Side-chain substitutions in a minibinder designed against an Oxalobacter protein

The target was the Xcc1710-like domain-containing protein from Oxalobacter.

Target sequence: MNIEPENTGASQTVTAVTDETITINGTGYTHSLIVMPDMLPVLWPIHSFDELTLPDLIELEQYKPDIIVLGTGRKTRFLRQEETFLLLEKGILIECMNNRAACGAYNLIVAEDRHALLALIMEEMEEIKQ

Starting binder sequence: SEEVERFRKLFEKLYKLAEKRGTVDLLIQGLFQLKRFYVEKKDEMSPEEKEAYEELIDEADELLEEFIRRR

All structures and effects on binding described here were predicted by computation, and none was measured in the laboratory.

The first step combined R21->K in the binder's first helix with D25->I in its second, and the variant was predicted to bind worse than its parent, the starting design. R21 had formed a salt bridge with target E61 and a hydrogen bond to the backbone of target G91, while D25 had paired with target R114. The variant could not be placed reliably on the target. Isoleucine cannot form a salt bridge, and lysine has less reach than arginine, so either substitution may have been responsible.

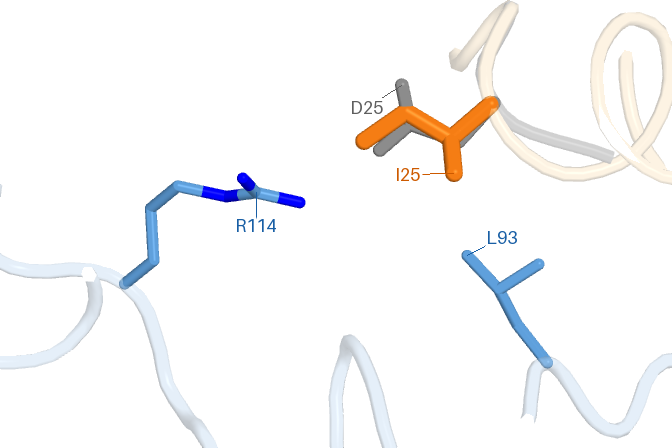
D25->I near target L93 and R114, overlaid on the parent's pose, with the old side chain gray, the new one orange and target residues blue. Here and below, any dashes link polar atoms that lie close in one sampled model; a bond that most other predictions lack is treated as absent in the text.

D58->A, in the binder's third helix, gave a poorer predicted binder. D58 had made no consistent contact with the target, yet the alanine variant lacked a dependable binding mode. The contacts did not explain this result.

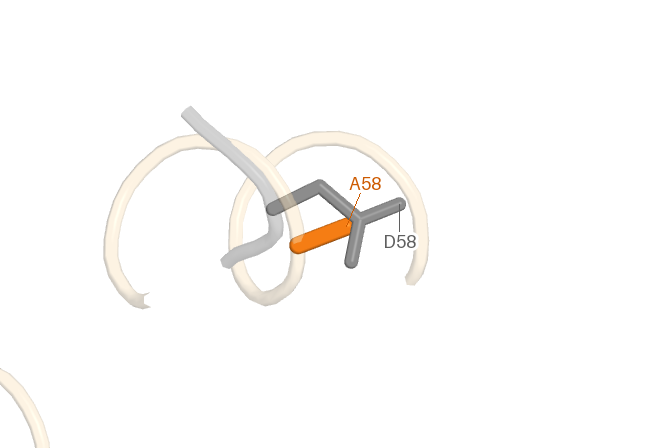
D58->A, with no target residue near enough to be drawn.

The paired substitutions K13->D and L14->F, both in the first helix, were expected to reduce affinity. K13 had lain against target E89 and L14 against target L88, and the variant's position on the target was uncertain. An aspartate beside E89 would bring like charges together, and phenylalanine may have been too bulky, but the two effects were not separated.

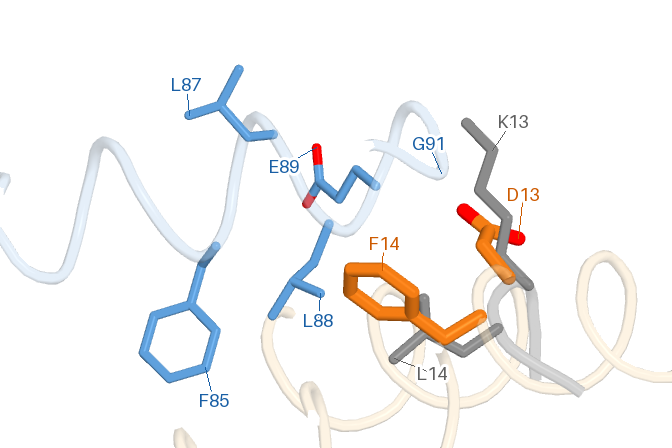
K13->D and L14->F, overlaid on the parent's pose, with target F85, L87, L88, E89 and G91.

With L26->M in the second helix, the design was predicted to bind worse. The leucine had rested on target G91 and L93, whereas no convincing complex emerged with methionine. Both residues are hydrophobic, which suggested that this patch needed a particular shape that the more flexible methionine did not supply.

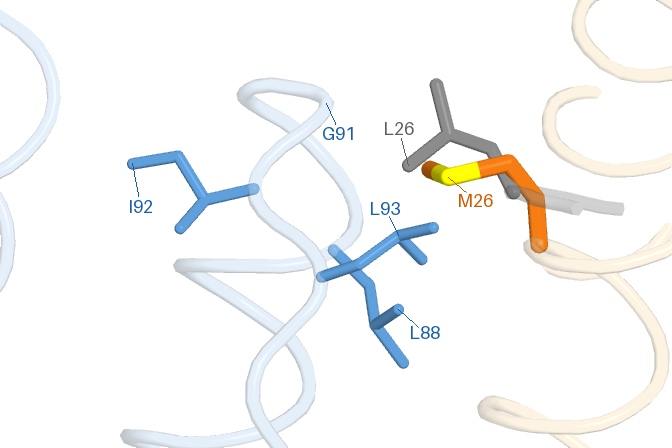
L26->M beside target L88, G91, I92 and L93.

E40->L, further along the second helix, left predicted binding about the same. The glutamate had only grazed target Q81, and the leucine found no lasting partner, although binder D25 gained a contact with target L93. Position 40 appeared to contribute little, and the starting design remained the parent.

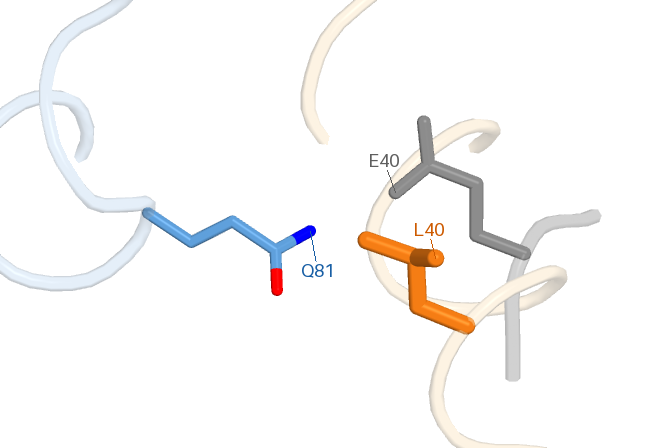
E40->L near target Q81.

The combination of L26->Y and E40->D was predicted to bind better. Tyrosine kept the leucine's contacts with target G91 and L93 and added a hydrogen bond to the G91 backbone. D40 had no consistent partner, while binder R36 now leaned on target F78. Glycine leaves the backbone accessible, which may suit a flat ring bearing a hydroxyl. The tyrosine was thus the likelier source of the gain, although it was not tested alone. Both substitutions were carried forward in the new parent.

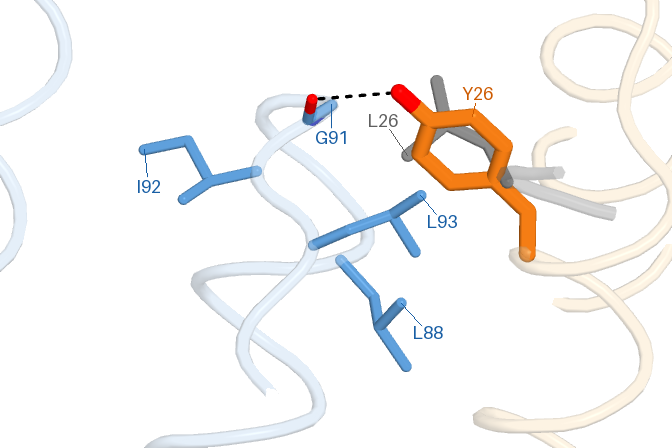
L26->Y beside target L88, G91, I92 and L93.

Y26->W was expected to reduce affinity sharply. Where tyrosine had covered target G91 and L93 and hydrogen bonded to the backbone, tryptophan yielded no trustworthy arrangement of the two proteins. Aromatic character alone was evidently insufficient, and the larger indole may have fitted the patch poorly.

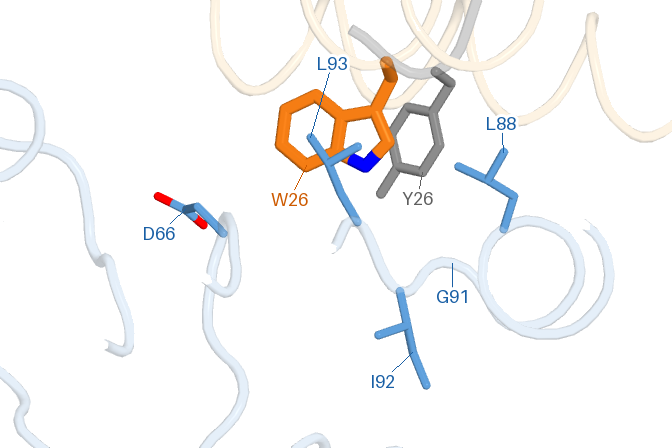
Y26->W with target D66, L88, G91, I92 and L93.

A variant carrying Y26->M and L34->I scored below the parent in the predictions. It gave up the ring and hydroxyl at target G91, altered a second-helix leucine that had just brushed target F85, and had no well-defined binding mode. The result agreed with the earlier methionine at position 26, though the β-branched isoleucine, which is less favorable in helices, could have contributed.

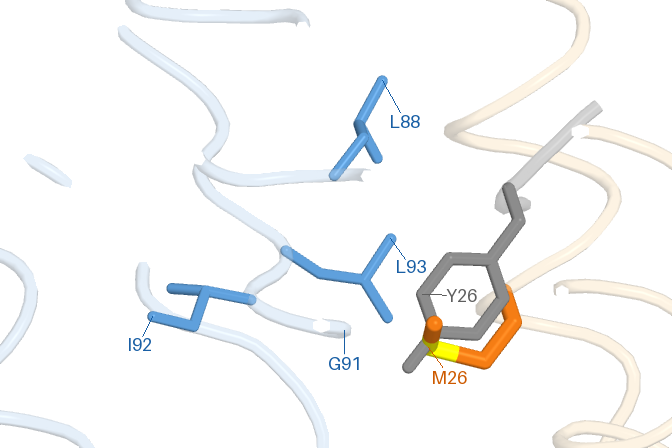
Y26->M beside target L88, G91, I92 and L93.

Y26->E produced a much poorer predicted binder. The tyrosine's contacts with target G91 and L93 gave way to an unresolved interface. Glutamate would put a charge against a leucine side chain and cannot donate a hydrogen bond to a backbone carbonyl. Taken together, the variants at position 26 pointed to a need for an uncharged side chain of well-matched shape.

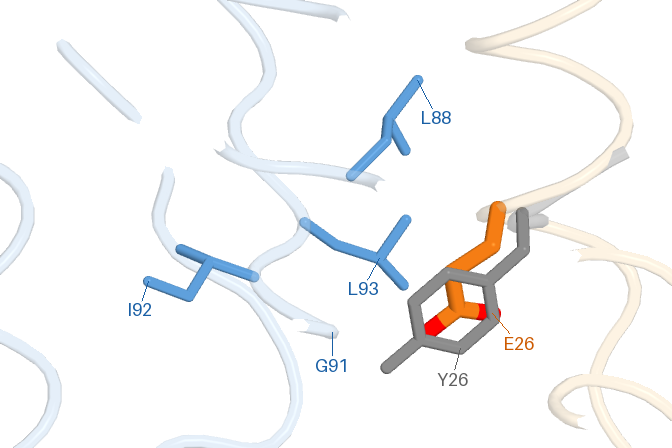
Y26->E, overlaid on the parent's pose, with target L88, G91, I92 and L93.

Introducing Q33->N and L34->H together in the second helix was expected to reduce affinity greatly. Q33 had lain across T84 and F85 on a target helix, with L34 at the margin of F85, and the variant could not be positioned with any certainty. Asparagine may have been too short to cover this surface, or the more polar histidine may have disturbed the binder's own packing.

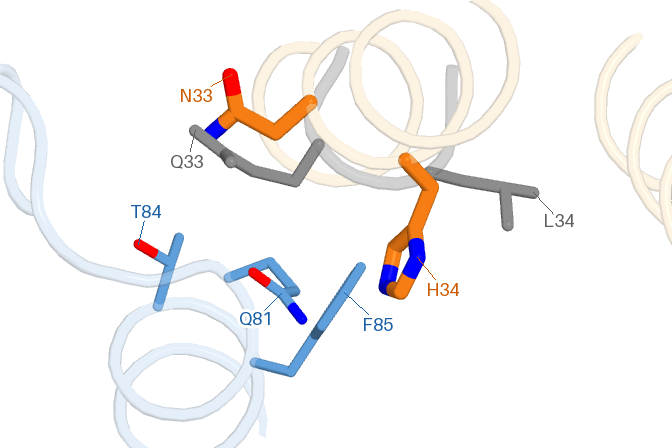
Q33->N and L34->H, overlaid on the parent's pose, with target Q81, T84 and F85.

The first-helix substitution L10->R scored about level with the parent in predicted binding. Leucine had contacted target F85 and E89. Arginine stayed against F85 and formed salt bridges with target E82 and E89, and binder R36 gained a hydrogen bond to the backbone of target L79. However, binder K13 lost its contact and salt bridge with E89. The new interactions may largely have replaced existing ones, and L10 was retained.

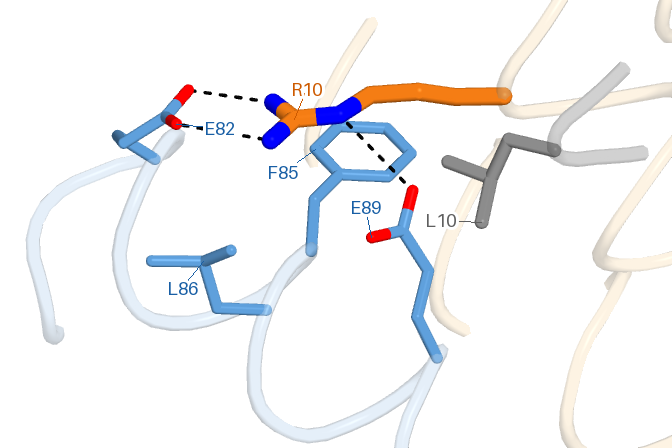
L10->R among target E82, F85, L86 and E89.

With R21->Y and L34->M, the binder was predicted to bind far worse. In the parent, R21 had hydrogen bonded to the backbone of target G91, and L34 had made only marginal contact with target F85. No reliable complex was obtained for the variant. Each step that replaced R21 or L34 had fared poorly, but neither residue was ever changed alone, so their separate importance remained unknown.

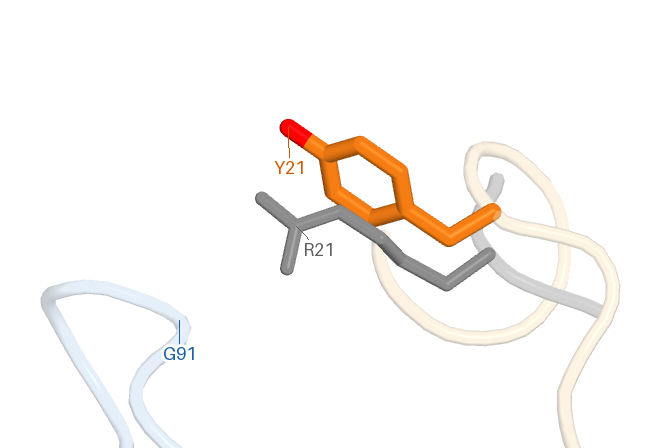
R21->Y near target G91.

F37->P, in the second helix, gave a poorer predicted binder. The phenylalanine had rested against target Q81, and the proline variant had no clear placement. Proline removed the ring and also lacks the amide hydrogen needed for regular helical bonding, so it probably distorted a helix that carried much of the interface.

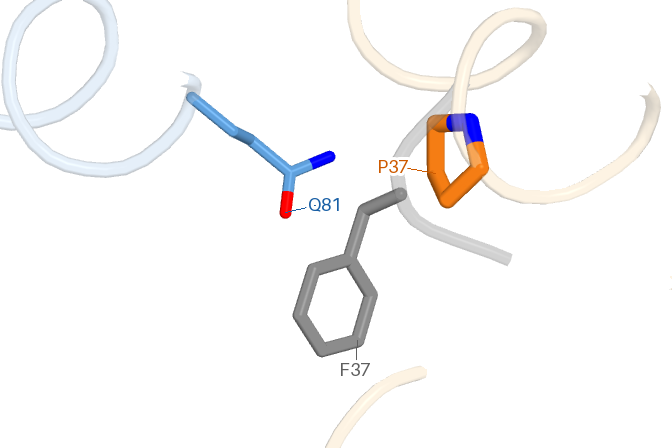
F37->P near target Q81.

Q33->R was expected to reduce affinity. Glutamine had contacted target T84 and F85, whereas the arginine variant settled into no dependable position. Since the shorter asparagine had also been part of an unfavorable variant, length alone seemed an unlikely explanation. A charged group may have been ill suited to this largely nonpolar face of the target helix.

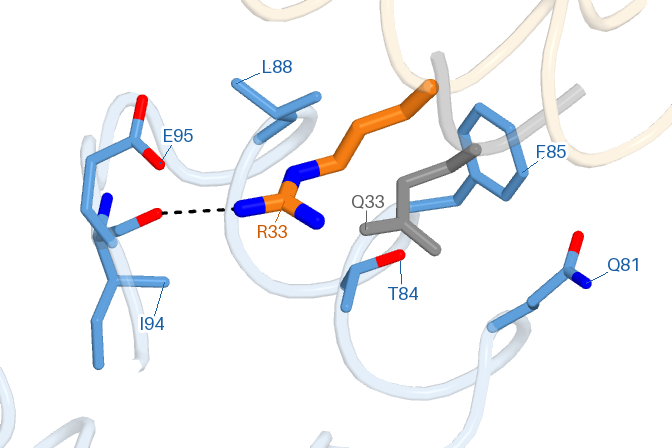
Q33->R with target Q81, T84, F85, L88, I94 and E95.

The design carrying Q33->F and F37->Y was predicted to bind far better. F33 kept the contacts with target T84 and F85 and extended them to Q81 and L88, while Y37 met Q81 as the phenylalanine had. On the binder's first helix, R6 gained a salt bridge with target E82 and a contact with F85, and L10 reached target L88. A hydrophobic ring at position 33 plausibly filled the surface that the polar side chains had covered poorly, although a contribution from Y37 could not be excluded. This variant became the parent.

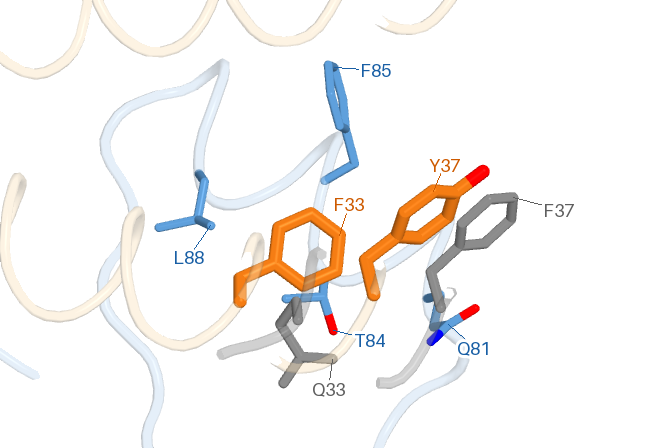
Q33->F and F37->Y with target Q81, T84, F85 and L88.

Q29->V and D40->N, both in the second helix, together made little difference to predicted affinity. Q29 had touched target L93 and hydrogen bonded to target E95, and valine kept only the L93 contact. The hydrogen bond that D40 made to target Q81 in this parent dwindled to a glancing contact, and binder Y26 lost its bond to the G91 backbone. These hydrogen bonds therefore appeared dispensable, unless the more hydrophobic valine offset their loss. Neither substitution was kept.

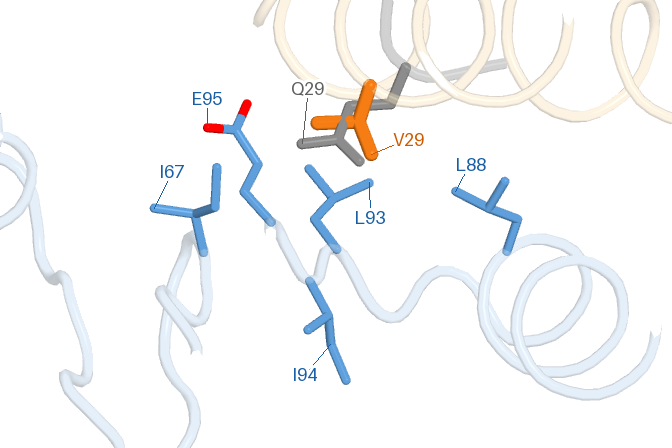
Q29->V with target I67, L88, L93, I94 and E95.

Combining R6->M with Q29->K resulted in a much poorer predicted binder, whose placement on the target was doubtful. Methionine could not maintain the salt bridge from R6 to target E82. Lysine might in principle have paired with target E95, as the glutamine had through a hydrogen bond, but it also brought a charge close to target L93. Either change could have accounted for the decline.

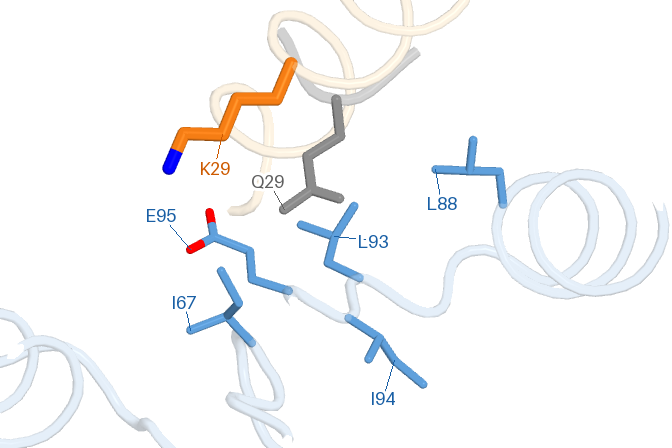
Q29->K, overlaid on the parent's pose, with target I67, L88, L93, I94 and E95.

The second-helix pair D25->F and R36->Q was predicted to bind much worse. F25 touched target I67 but gave up the salt bridge with target R114, Q36 did not sustain the arginine's contact with target F78, and binder Y26 lost its hydrogen bond to G91. The new hydrophobic contact apparently did not compensate. As in the first step, removal of D25 accompanied a decline, although again alongside another substitution.

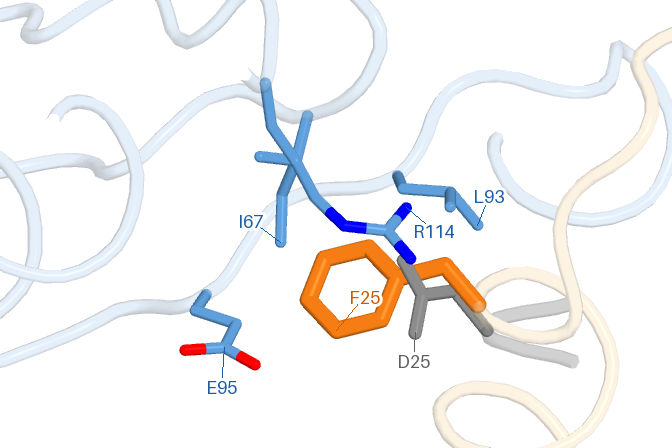
D25->F with target I67, L93, E95 and R114.

Q29->F was expected to enhance affinity. In place of the glutamine's contact with target L93 and hydrogen bond to E95, the ring spread over I67, L93, I94 and E95 on the target's strands. Binder Y26 again lost its hydrogen bond to G91, but remained against G91 and L93. Broad nonpolar coverage, which the small valine had not provided, seemed to outweigh the lost hydrogen bonds, and the substitution was kept.

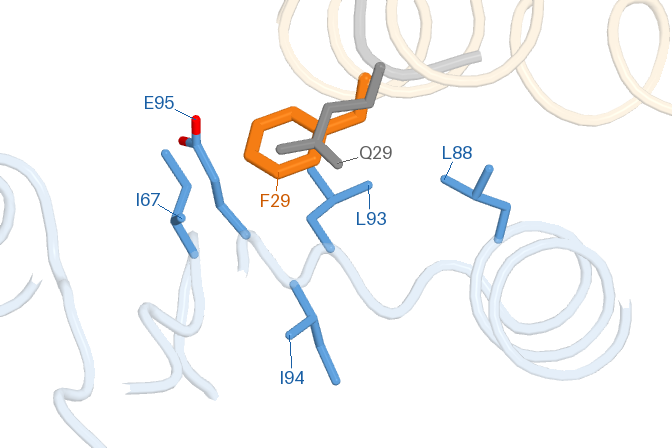
Q29->F with target I67, L88, L93, I94 and E95.

This variant was the best design overall. It carried L26->Y, Q29->F, Q33->F, F37->Y and E40->D, had a confidently modelled interface, and was predicted to bind far better than the starting design.

Final binder sequence: SEEVERFRKLFEKLYKLAEKRGTVDYLIFGLFFLKRYYVDKKDEMSPEEKEAYEELIDEADELLEEFIRRR

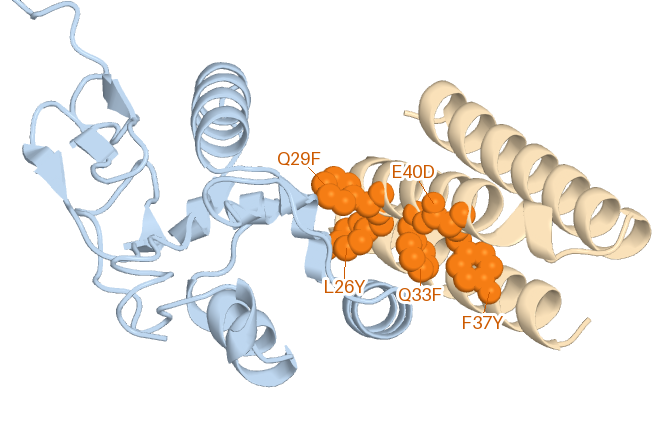
The final complex, with the target pale blue, the binder pale orange and side chains that differ from the start as orange spheres.

Overall, the predictions favored a row of aromatic side chains along the binder's second helix: tyrosine at 26 over target G91 and L93, phenylalanine at 29 on the strand surface around I67 and L93, phenylalanine at 33 against T84, F85 and L88, and a ring at 37 beside Q81. From the first helix, F7 and L10 added nonpolar cover on target F85. The favored designs kept complementary charges around this center, with binder R6, K13 and D25 facing target E82, E89 and R114 respectively, and R36 against target F78, although none of these was tested alone. Position 40 tolerated varied side chains, and position 10 accepted arginine without gain.

The predictions disfavored methionine, tryptophan or glutamate at 26, arginine at 33, proline at 37 and, for no evident reason, alanine at 58. Less certainly, they argued against lysine at 29, an acid at 13, and replacing R21, D25 or L34. What they favored most was close-fitting aromatic coverage of the target's hydrophobic surface, with its surrounding salt bridges preserved.